An arginine on a loop, with a tyrosine from another loop nearby, marks this site on a DUF2007 domain-containing protein from Streptosporangiales. The binder was an antibody Fv. Every binding outcome here is a prediction drawn from computed models of the complex, and nothing was measured.

Target sequence: MDAIMMLGWLLEHDVNALIRVDAERGGIRPWTFHASGGPQDDRWTVRADAYSAEECLQQVRKALRAHGLDLPEQGS

Starting binder: VH: QVHLQQSGAELLRPGTSVKMSCKASGYTFTDQDIGWTKQRPGHGLEWIGDINAYADVINYNEKFKGKATLTADKSSSTAYMQFSSLTSEDSAIYYCARPPYVLEVDGSTSYWGQGTSVTVSS VL: DIILTQDELSNPVTSGESVSISCRSSKSLLDDFGDNLLNWFLQRPGQSPQLLIYLASNRASGVSDRFSGSGSGTDFTLEISRVKAEDVGVYYCQQTRHAPLTFGGGTKLEIK

This is the structural model for those sequences.
């Protein structure tokens, strides 16, 4: 699953999400995923920082699964 | 439970090399980075580098490039660090750690090995 | 490299009192998300470092609510309330905003 499709899926599931690269971090985990969701009185937030896009997306899948969100595999 | 088990203490001569290990258990080894840190009395803590076996990514502190070599063996869930051309300044305790790369409001933490003591005789 | 400066505590702390430990960074640790990429660790005698605080103010899993972190940009504080014997050790701040990762020089907490 590419990042754009993932963000679209998250939007459909009422998850605020951001994926970005921070060129100013000088190569220290410049890929960041940030997400928040859940009921107003029990909001959760997650943040992952990674050295590669592939690592970042793997961390994203694990973080979201911990909140009951099971991202579709490729082509879903 | 997450556990990082490091190899035992080393007593070495100047000019030789050493390879120490960090065996991970209680989680999927390729899911997280293993970071290495040097602790020498009077010099505090120094970050050496990180390795992630999933994406085959290795990042070094520039100070340790050419000195330290980080590797990993997925089949044994073990990270390794090799130091070359040892001097007395390499005498230190070396830690491996799994830092908390997924940060959540209700519970993130890091896990550290017990440390490997390296003594380079003068 | 980013320098993190930690002051020494001037006096041993009496058990049950509160203490503040400072960390000052030579460069801002604030990122574009508004997070401060500053961690606090405790290293008890003979033990490995233990994460106490991440993102400047969030307590790590299993850490007592007697520990709290605050600050932003370049100035950060770790507060320890009702200090106990188990809190003895060296406290390190660490920044992860700018390569290479760096630690403060440490602040030793002793109880009289």
């Amino acid at each position: 699953m590419d990042a754009i499709m993932m963000l679209g899926w998250l939007l459909e599931h009422d998850v605020n999400a951001l994926i970005r690269v921070d060129a100013e971090r000088g190569g220290i985990r410049p890929w960041t995923f940030h997400a928040s969701g859940g009921p107003q009185d029990d909001r959760w937030t997650v943040r992952a920082d990674a050295y590669s896009a592939e690592e970042c997306l793997q961390q994203v899948r694990k973080a979201l699964r911990a909140h009951g969100l099971d991202l579709p595999e490729q082509g879903s | 439970q997450v556990h990082l088990q490091q190899s035992g203490a080393e007593l070495l001569r100047p000019g030789t090399s050493v390879k120490m290990s960090c065996k991970a258990s209680g989680y999927t080894f390729t899911d997280q980075d293993i970071g290495w840190t040097k602790q020498r009395p009077g010099h505090g803590l120094e970050w050496i580098g990180d390795i992630n076996a999933y994406a085959d990514v290795i990042n070094y502190n520039e100070k340790f490039k050419g000195k330290a070599t980080l590797t990993a063996d997925k089949s044994s869930s073990t990270a390794y660090m090799q130091f070359s051309s040892l001097t007395s300044e390499d005498s230190a305790i070396y830690y491996c750690a799994r830092p908390p790369y997924v940060l959540e409001v209700d519970g993130s933490t890091s896990y550290w090995g017990q440390g490997t003591s390296v003594t380079v005789s003068s | 490299d980013i320098i993190l400066t930690q002051d020494e505590l001037s006096n041993p702390v009496t058990s049950g009192e509160s203490v503040s430990i400072s960390c000052r960074s030579s460069k801002s640790l604030l990122d574009d998300f508004g997070d401060n990429l500053l961690n606090w660790f405790l290293q008890r005698p003979g033990q490995s470092p233990q994460l106490l605080i991440y993102l400047a103010s969030n307590r790590a899993s299993g850490v007592s609510d007697r520990f709290s972190g605050s600050g932003s940009g370049t100035d950060f504080t770790l507060e320890i309330s009702r200090v106990k014997a188990e809190d003895v050790g060296v406290y390190y701040c660490q920044q992860t905003r700018h390569a290479p990762l760096t630690f403060g020089g440490g602040t030793k907490l002793e109880i009289k």

Binder residues carry the prefix H: (heavy chain) or L: (light chain) and are numbered sequentially along each chain. Residues without a prefix belong to the target. At the start, that arginine, Arg29, paired with H:Asp33 and H:Asp50, while the light chain's CDR-L1 loop faced Arg20 and Arg47. Each mutant was compared with the parent sequence, the best design up to that point.

The first mutant had serine in place of both H:Glu104, which lay against Val46 and hydrogen-bonded to His67, and L:Asp32, which formed a salt bridge with Arg20. It ranked lower and was dropped. H:Ser104 found no lasting partner, and L:Ser32 offered Arg20 only a neutral hydrogen bond. Either loss could have been responsible.

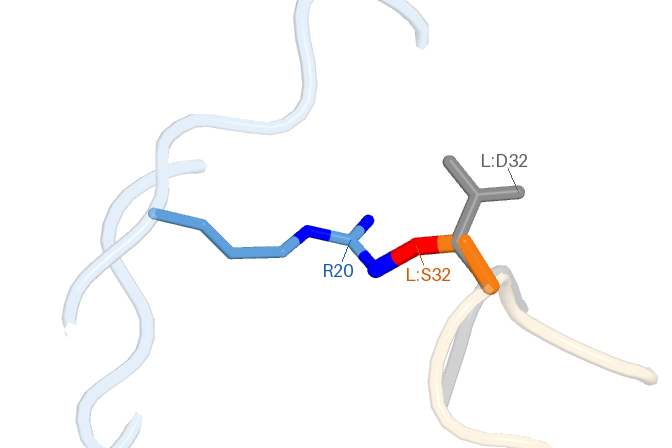
Serine in place of L:Asp32 beside Arg20, with the old side chain gray, the new one orange and the target blue. In every panel, a dashed line is a polar contact in that particular model; a bond that most other predictions lack is treated as absent in the text.

Asparagine was tried in place of H:Tyr101, a CDR-H3 residue that packed against and hydrogen-bonded to Arg29 and paired backbones with Asp49. The ranking hardly moved, and the parent stayed. Asparagine retained the packing and the backbone bond, suggesting that the aromatic ring was dispensable.

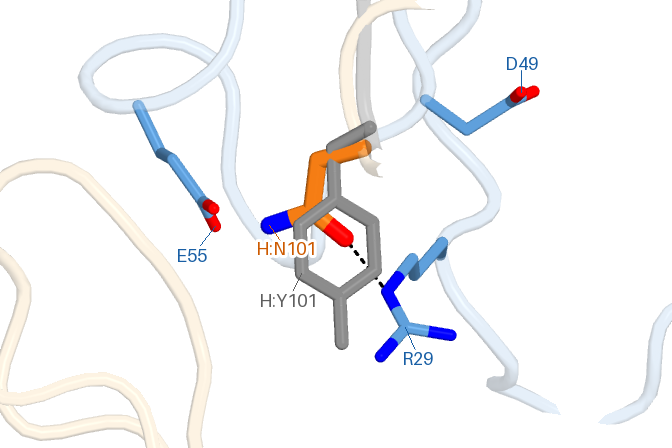
Asparagine in place of H:Tyr101, with Arg29, Asp49 and Glu55.

Next came threonine in place of H:Glu104, with glutamate in place of H:Asp31, which had a backbone hydrogen bond to Gln59 and a salt bridge to Lys62. The pair was predicted to be harmless but was not adopted. Glutamate preserved both bonds, as its matching charge would allow, while threonine made no persistent contact.

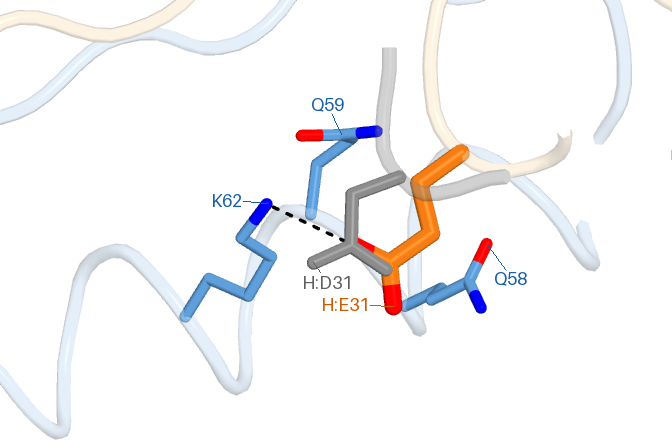
Glutamate in place of H:Asp31, with Gln58, Gln59 and Lys62.

In CDR-L1, isoleucine went in place of L:Phe33, whose ring rested on Leu18, Arg20 and Thr32. This mutant ranked higher and became the parent sequence. Isoleucine packed against Leu18, Arg20 and His34, and nearby L:Asp31 gained a salt bridge to Arg20. The smaller branched side chain may have fitted the strand surface while letting those charges meet.

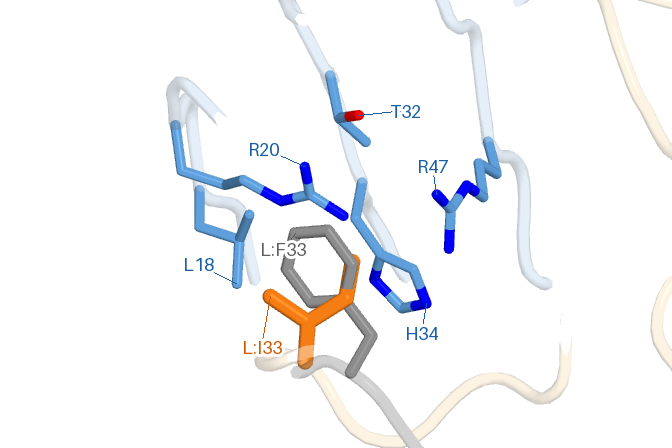
Isoleucine in place of L:Phe33, with Leu18, Arg20, Thr32, His34 and Arg47.

Tryptophan in place of H:Tyr101, then lying against Arg29 and Asp49, was combined with tyrosine in place of L:Asp31, which bridged Arg20 and Arg47. Predicted binding was far weaker, and both were discarded. Tryptophan kept the old contacts and added Ile28. Tyrosine touched a broad patch but could not form salt bridges, and L:Asp32 switched from Arg20 to Arg47. Extra packing was probably a poor substitute for charge, though tryptophan may have contributed.

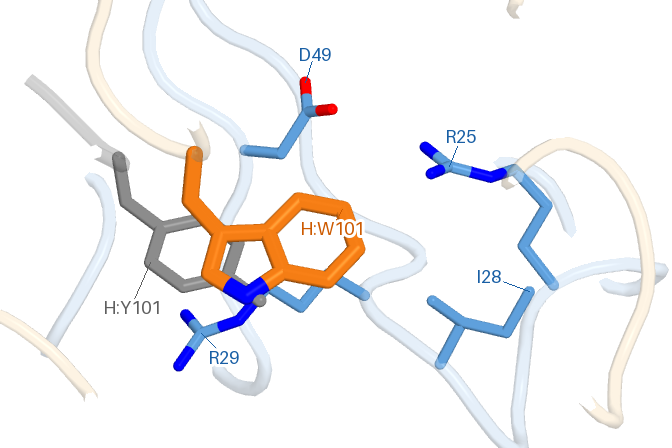
Tryptophan in place of H:Tyr101, with Arg25, Ile28, Arg29 and Asp49.

Another mutant carried valine in place of H:Tyr101 and arginine in place of L:Leu37, which only grazed Arg25 and Arg47. The combination was predicted to be damaging and was set aside. Valine touched Gln59 but lost Arg29 and the Asp49 backbone bond. The new arginine paired with Asp49 yet sat close to Arg20 and Arg25, where repulsion may have outweighed the gain.

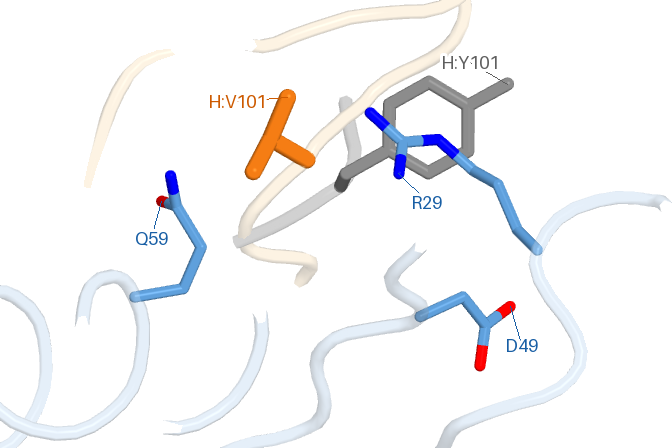
Valine in place of H:Tyr101, with Arg29, Asp49 and Gln59.

Threonine in place of H:Glu104 was then tested alone, replacing the residue that touched Val46 and His67. It ranked level with the parent, which was retained. Threonine leaned on Ala63 instead. The glutamate thus seemed inessential, which shifted suspicion for the first mutant toward the loss of L:Asp32.

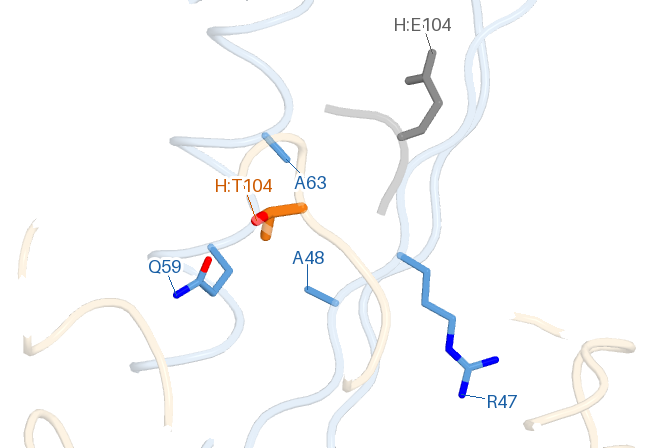
Threonine in place of H:Glu104, with the old binder laid onto the new pose, near Arg47, Ala48, Gln59 and Ala63.

Serine in place of H:Asn52, a CDR-H2 residue hydrogen-bonded to Glu55, accompanied asparagine in place of H:Tyr101, the neighbor of Arg29 and Asp49. Together they were predicted to be advantageous, and both entered the parent sequence. Serine kept the Glu55 bond and packed on Tyr51, as H:Ala55 now did too, while asparagine held the Asp49 backbone bond. A smaller residue may have let CDR-H2 settle against Tyr51. Asparagine alone had been neutral in an earlier parent, but serine was never tested separately.

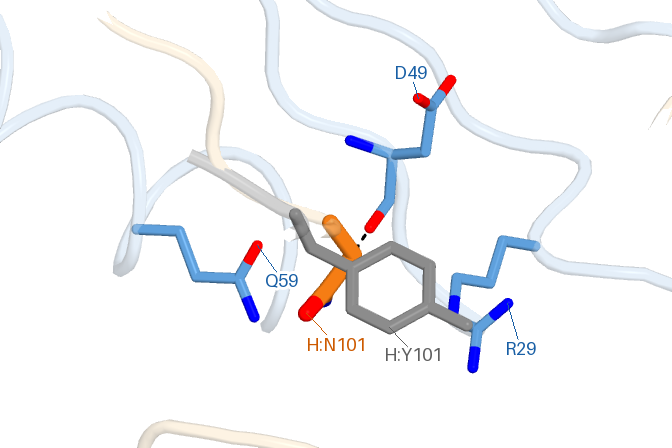
Asparagine in place of H:Tyr101, with Arg29, Asp49 and Gln59.

Threonine in place of H:Asp31, now bonded only through its backbone to Gln59, came with lysine in place of the lightly engaged L:Leu37. This mutant ranked lower and went no further. Threonine preserved the backbone bond. Lysine, like arginine before it, reached Asp49 but approached Arg20 and Arg25, and L:Asp31 lost its bridge to Arg47. Positive charge again looked ill suited to this basic patch.

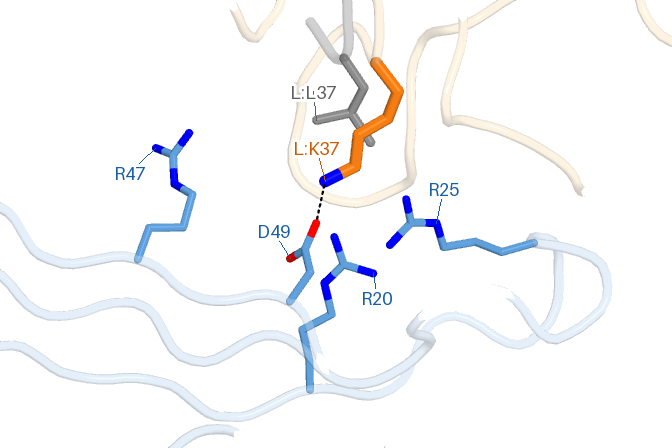
Lysine in place of L:Leu37, with Arg20, Arg25, Arg47 and Asp49.

Proline was put in place of H:Ala53, which had no regular contact with the target. It was predicted to be tolerated, without displacing the parent. Proline made no contact either, and the loop apparently accommodated its rigid ring.

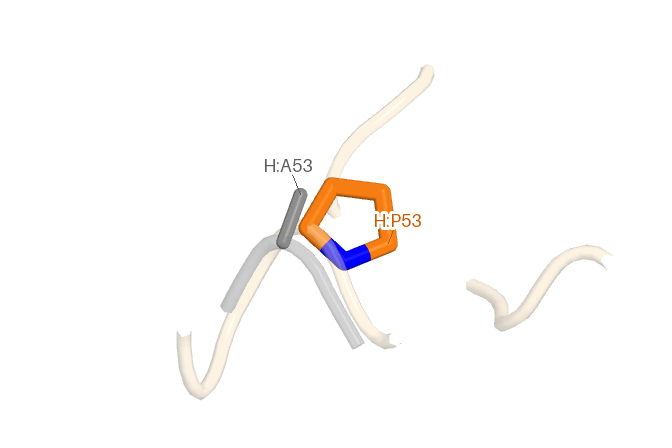
Proline in place of H:Ala53, with no target residue close enough to be drawn.

Asparagine then went in place of both H:Asp31, with its backbone bond to Gln59, and L:Asp31, the partner of Arg20 and Arg47. The mutant ranked far lower, so the parent stood. Both asparagines merely brushed the target. Asparagine resembles aspartate in shape but lacks its charge, so the lost light-chain salt bridges were the likeliest cause, although the Gln59 bond disappeared as well.

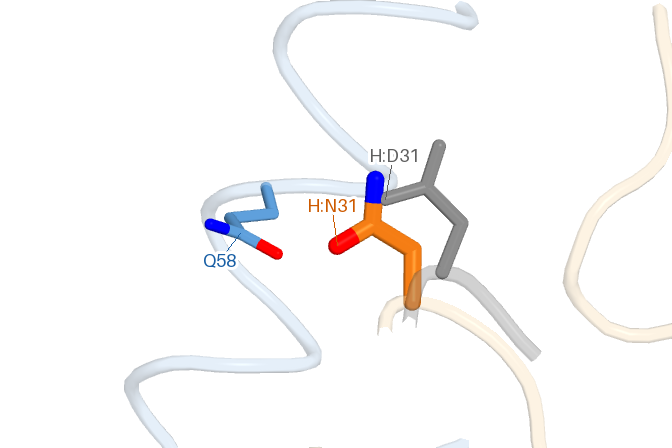
Asparagine in place of H:Asp31, with Gln58.

With valine in place of H:Pro99, which packed against Arg29, predicted binding was about the same, and the mutation was not kept. Valine scarcely reached Arg29, while H:Asn101 gained a hydrogen bond to Glu55. The proline contact was perhaps minor, or its loss was offset.

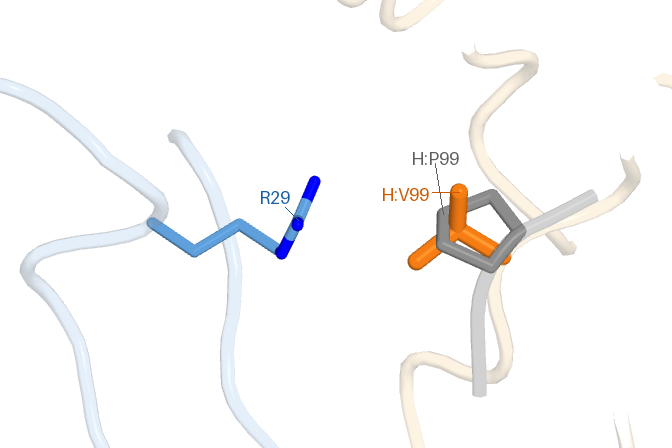
Valine in place of H:Pro99, with Arg29.

Tryptophan in place of H:Asp50, which bridged to Arg29 and hydrogen-bonded to Tyr51, was paired with tyrosine in place of H:Leu103, whose backbone bonded to that of Arg47. The change was predicted to be harmful and was rejected. Tryptophan lay against Arg29 and Tyr51 without either polar bond. Tyrosine lost the strand pairing and met the helix at Gln59, Lys62 and Ala63. Both traded specific bonds for bulk, and either may have been costly.

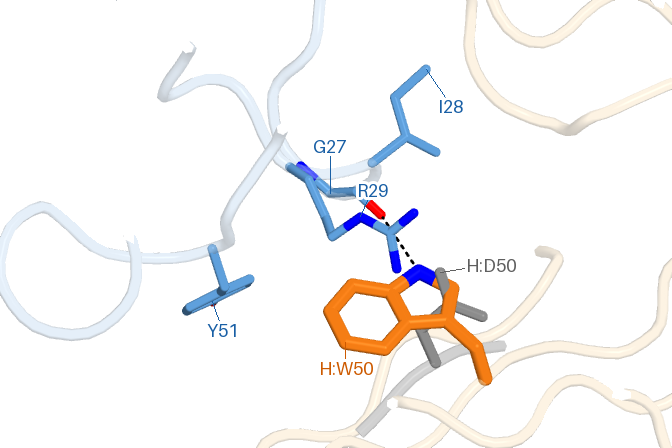
Tryptophan in place of H:Asp50, with Gly27, Ile28, Arg29 and Tyr51.

Tyrosine was introduced in place of both H:Asn101, backbone-bonded to Asp49, and L:Leu37, at the fringe of Arg25 and Arg47. Predicted binding weakened, and neither was carried forward. H:Tyr101 had no stable contact this time, and CDR-H3 lost packing on Gln59 and Thr45, although L:Tyr37 touched Arg25 and hydrogen-bonded to Arg47. Since earlier parents had accommodated H:Tyr101, the two rings together may have crowded the loop.

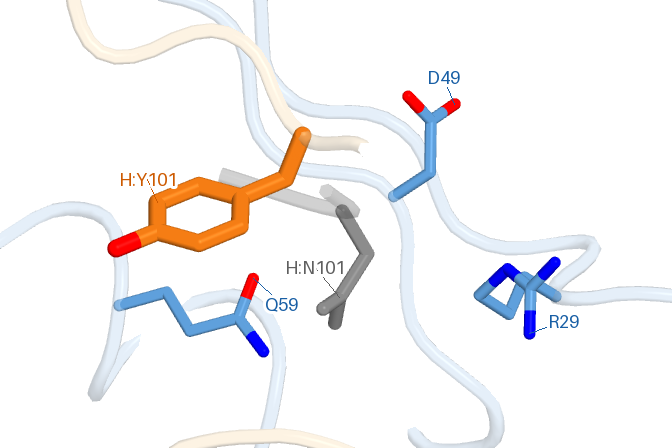
Tyrosine in place of H:Asn101, with Arg29, Asp49 and Gln59.

In CDR-L3, serine was tried in place of L:Thr96, which hydrogen-bonded to Arg25 through both backbone and side chain. The ranking was essentially unchanged, as was the parent. Serine reproduced both bonds, so threonine's methyl group seemed to add little.

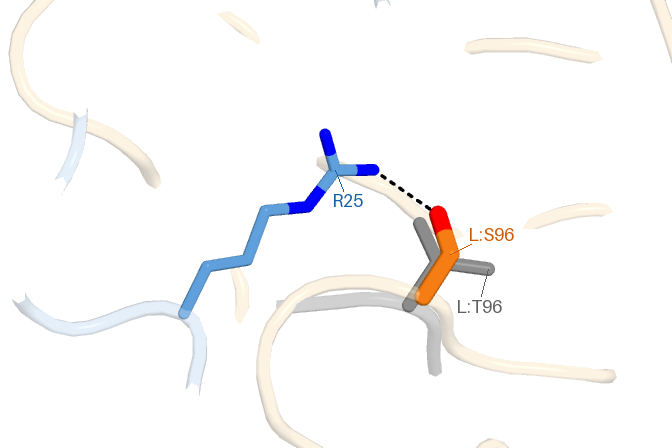
Serine in place of L:Thr96, with Arg25.

Glutamate in place of H:Asp50, the partner of Arg29 and Tyr51, was joined by tyrosine in place of H:Ser52, which touched Tyr51 and bonded to Glu55. This mutant ranked lower and was abandoned. Glutamate maintained the aspartate's contacts. Tyrosine packed on Glu55 and bonded to Gln58 instead, and both it and H:Ala55 were out of contact with Tyr51. That suggested position 52 suited a small residue, though the longer glutamate could have shared the blame.

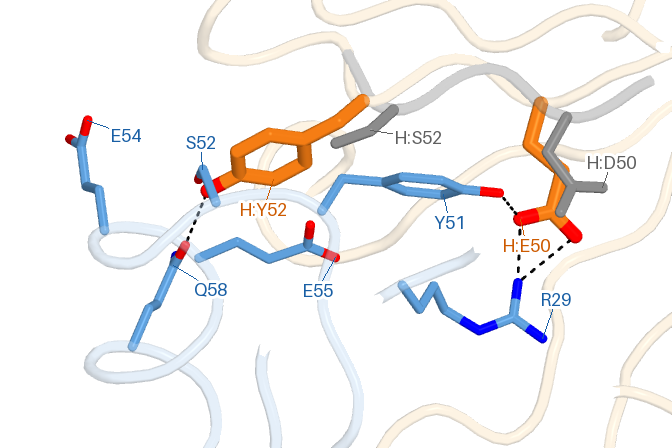
Glutamate in place of H:Asp50 and tyrosine in place of H:Ser52, with Arg29, Tyr51, Glu55 and Gln58 among the residues drawn.

Phenylalanine was tested in place of H:Asp31, whose contact was the backbone bond to Gln59. Predicted binding held steady, and the parent remained. The bond survived and the ring packed on Gln58, while H:Asn101 lost its Asp49 bond. Tolerance of such a different side chain strengthened the case that L:Asp31 was the important loss in the double-asparagine mutant.

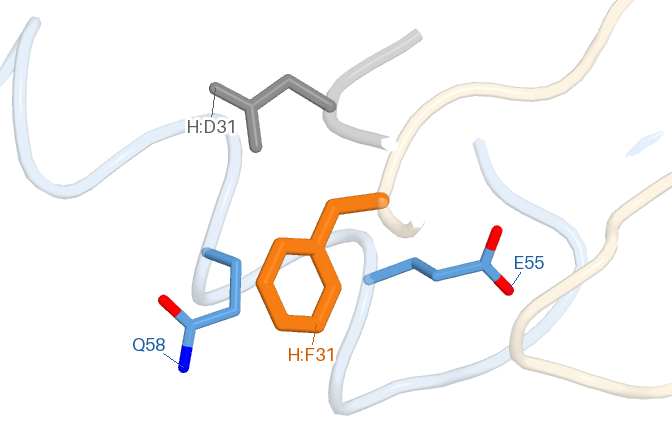
Phenylalanine in place of H:Asp31, with Glu55 and Gln58.

Threonine went in place of H:Asn59, which touched Tyr51 and hydrogen-bonded to the Gly27 backbone. The mutation was predicted to be harmless and was left out. Threonine kept only the Tyr51 contact, implying that the Gly27 bond mattered little.

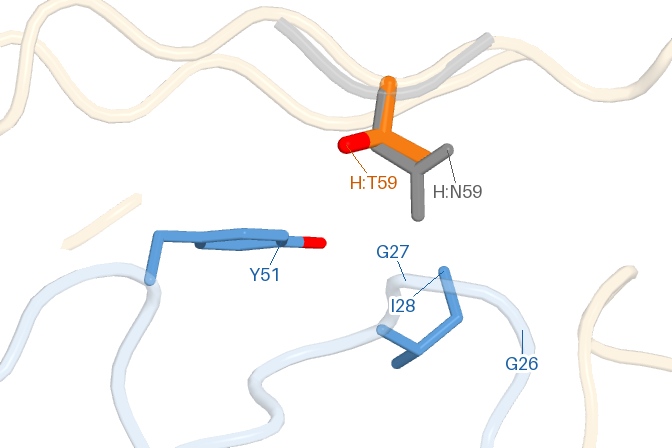
Threonine in place of H:Asn59, with Gly26, Gly27, Ile28 and Tyr51.

The best design overall therefore carried L:Ile33, H:Ser52 and H:Asn101. It ranked far higher than the starting binder, though its modeled interface was only moderately confident.

Final binder: VH: QVHLQQSGAELLRPGTSVKMSCKASGYTFTDQDIGWTKQRPGHGLEWIGDISAYADVINYNEKFKGKATLTADKSSSTAYMQFSSLTSEDSAIYYCARPPNVLEVDGSTSYWGQGTSVTVSS VL: DIILTQDELSNPVTSGESVSISCRSSKSLLDDIGDNLLNWFLQRPGQSPQLLIYLASNRASGVSDRFSGSGSGTDFTLEISRVKAEDVGVYYCQQTRHAPLTFGGGTKLEIK

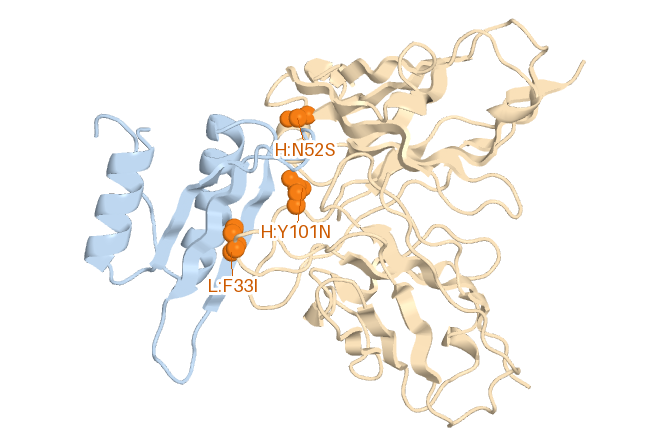
The final complex, with the target pale blue, the binder pale orange and side chains that differ from the start as orange spheres.

The predictions favored a binder that met this target's arginines with acidic side chains: L:Asp31 above all, supported by L:Asp32 and L:Asp35, for Arg20 and Arg47, and H:Asp33 and H:Asp50 for Arg29. They preferred isoleucine to phenylalanine at L:33, and a small polar residue at H:52, beside Tyr51 and Glu55, together with asparagine at H:101. H:Leu103 paired its backbone with the target's strand, and a hydroxyl-bearing residue at L:96 held Arg25. There was latitude at H:31, H:53, H:59, H:99 and H:104. The changes to avoid, all inferred from paired mutations, were neutralizing the CDR-L1 aspartates, putting a positive charge or tyrosine at L:37, and placing large aromatic rings at H:50, H:52 or H:103.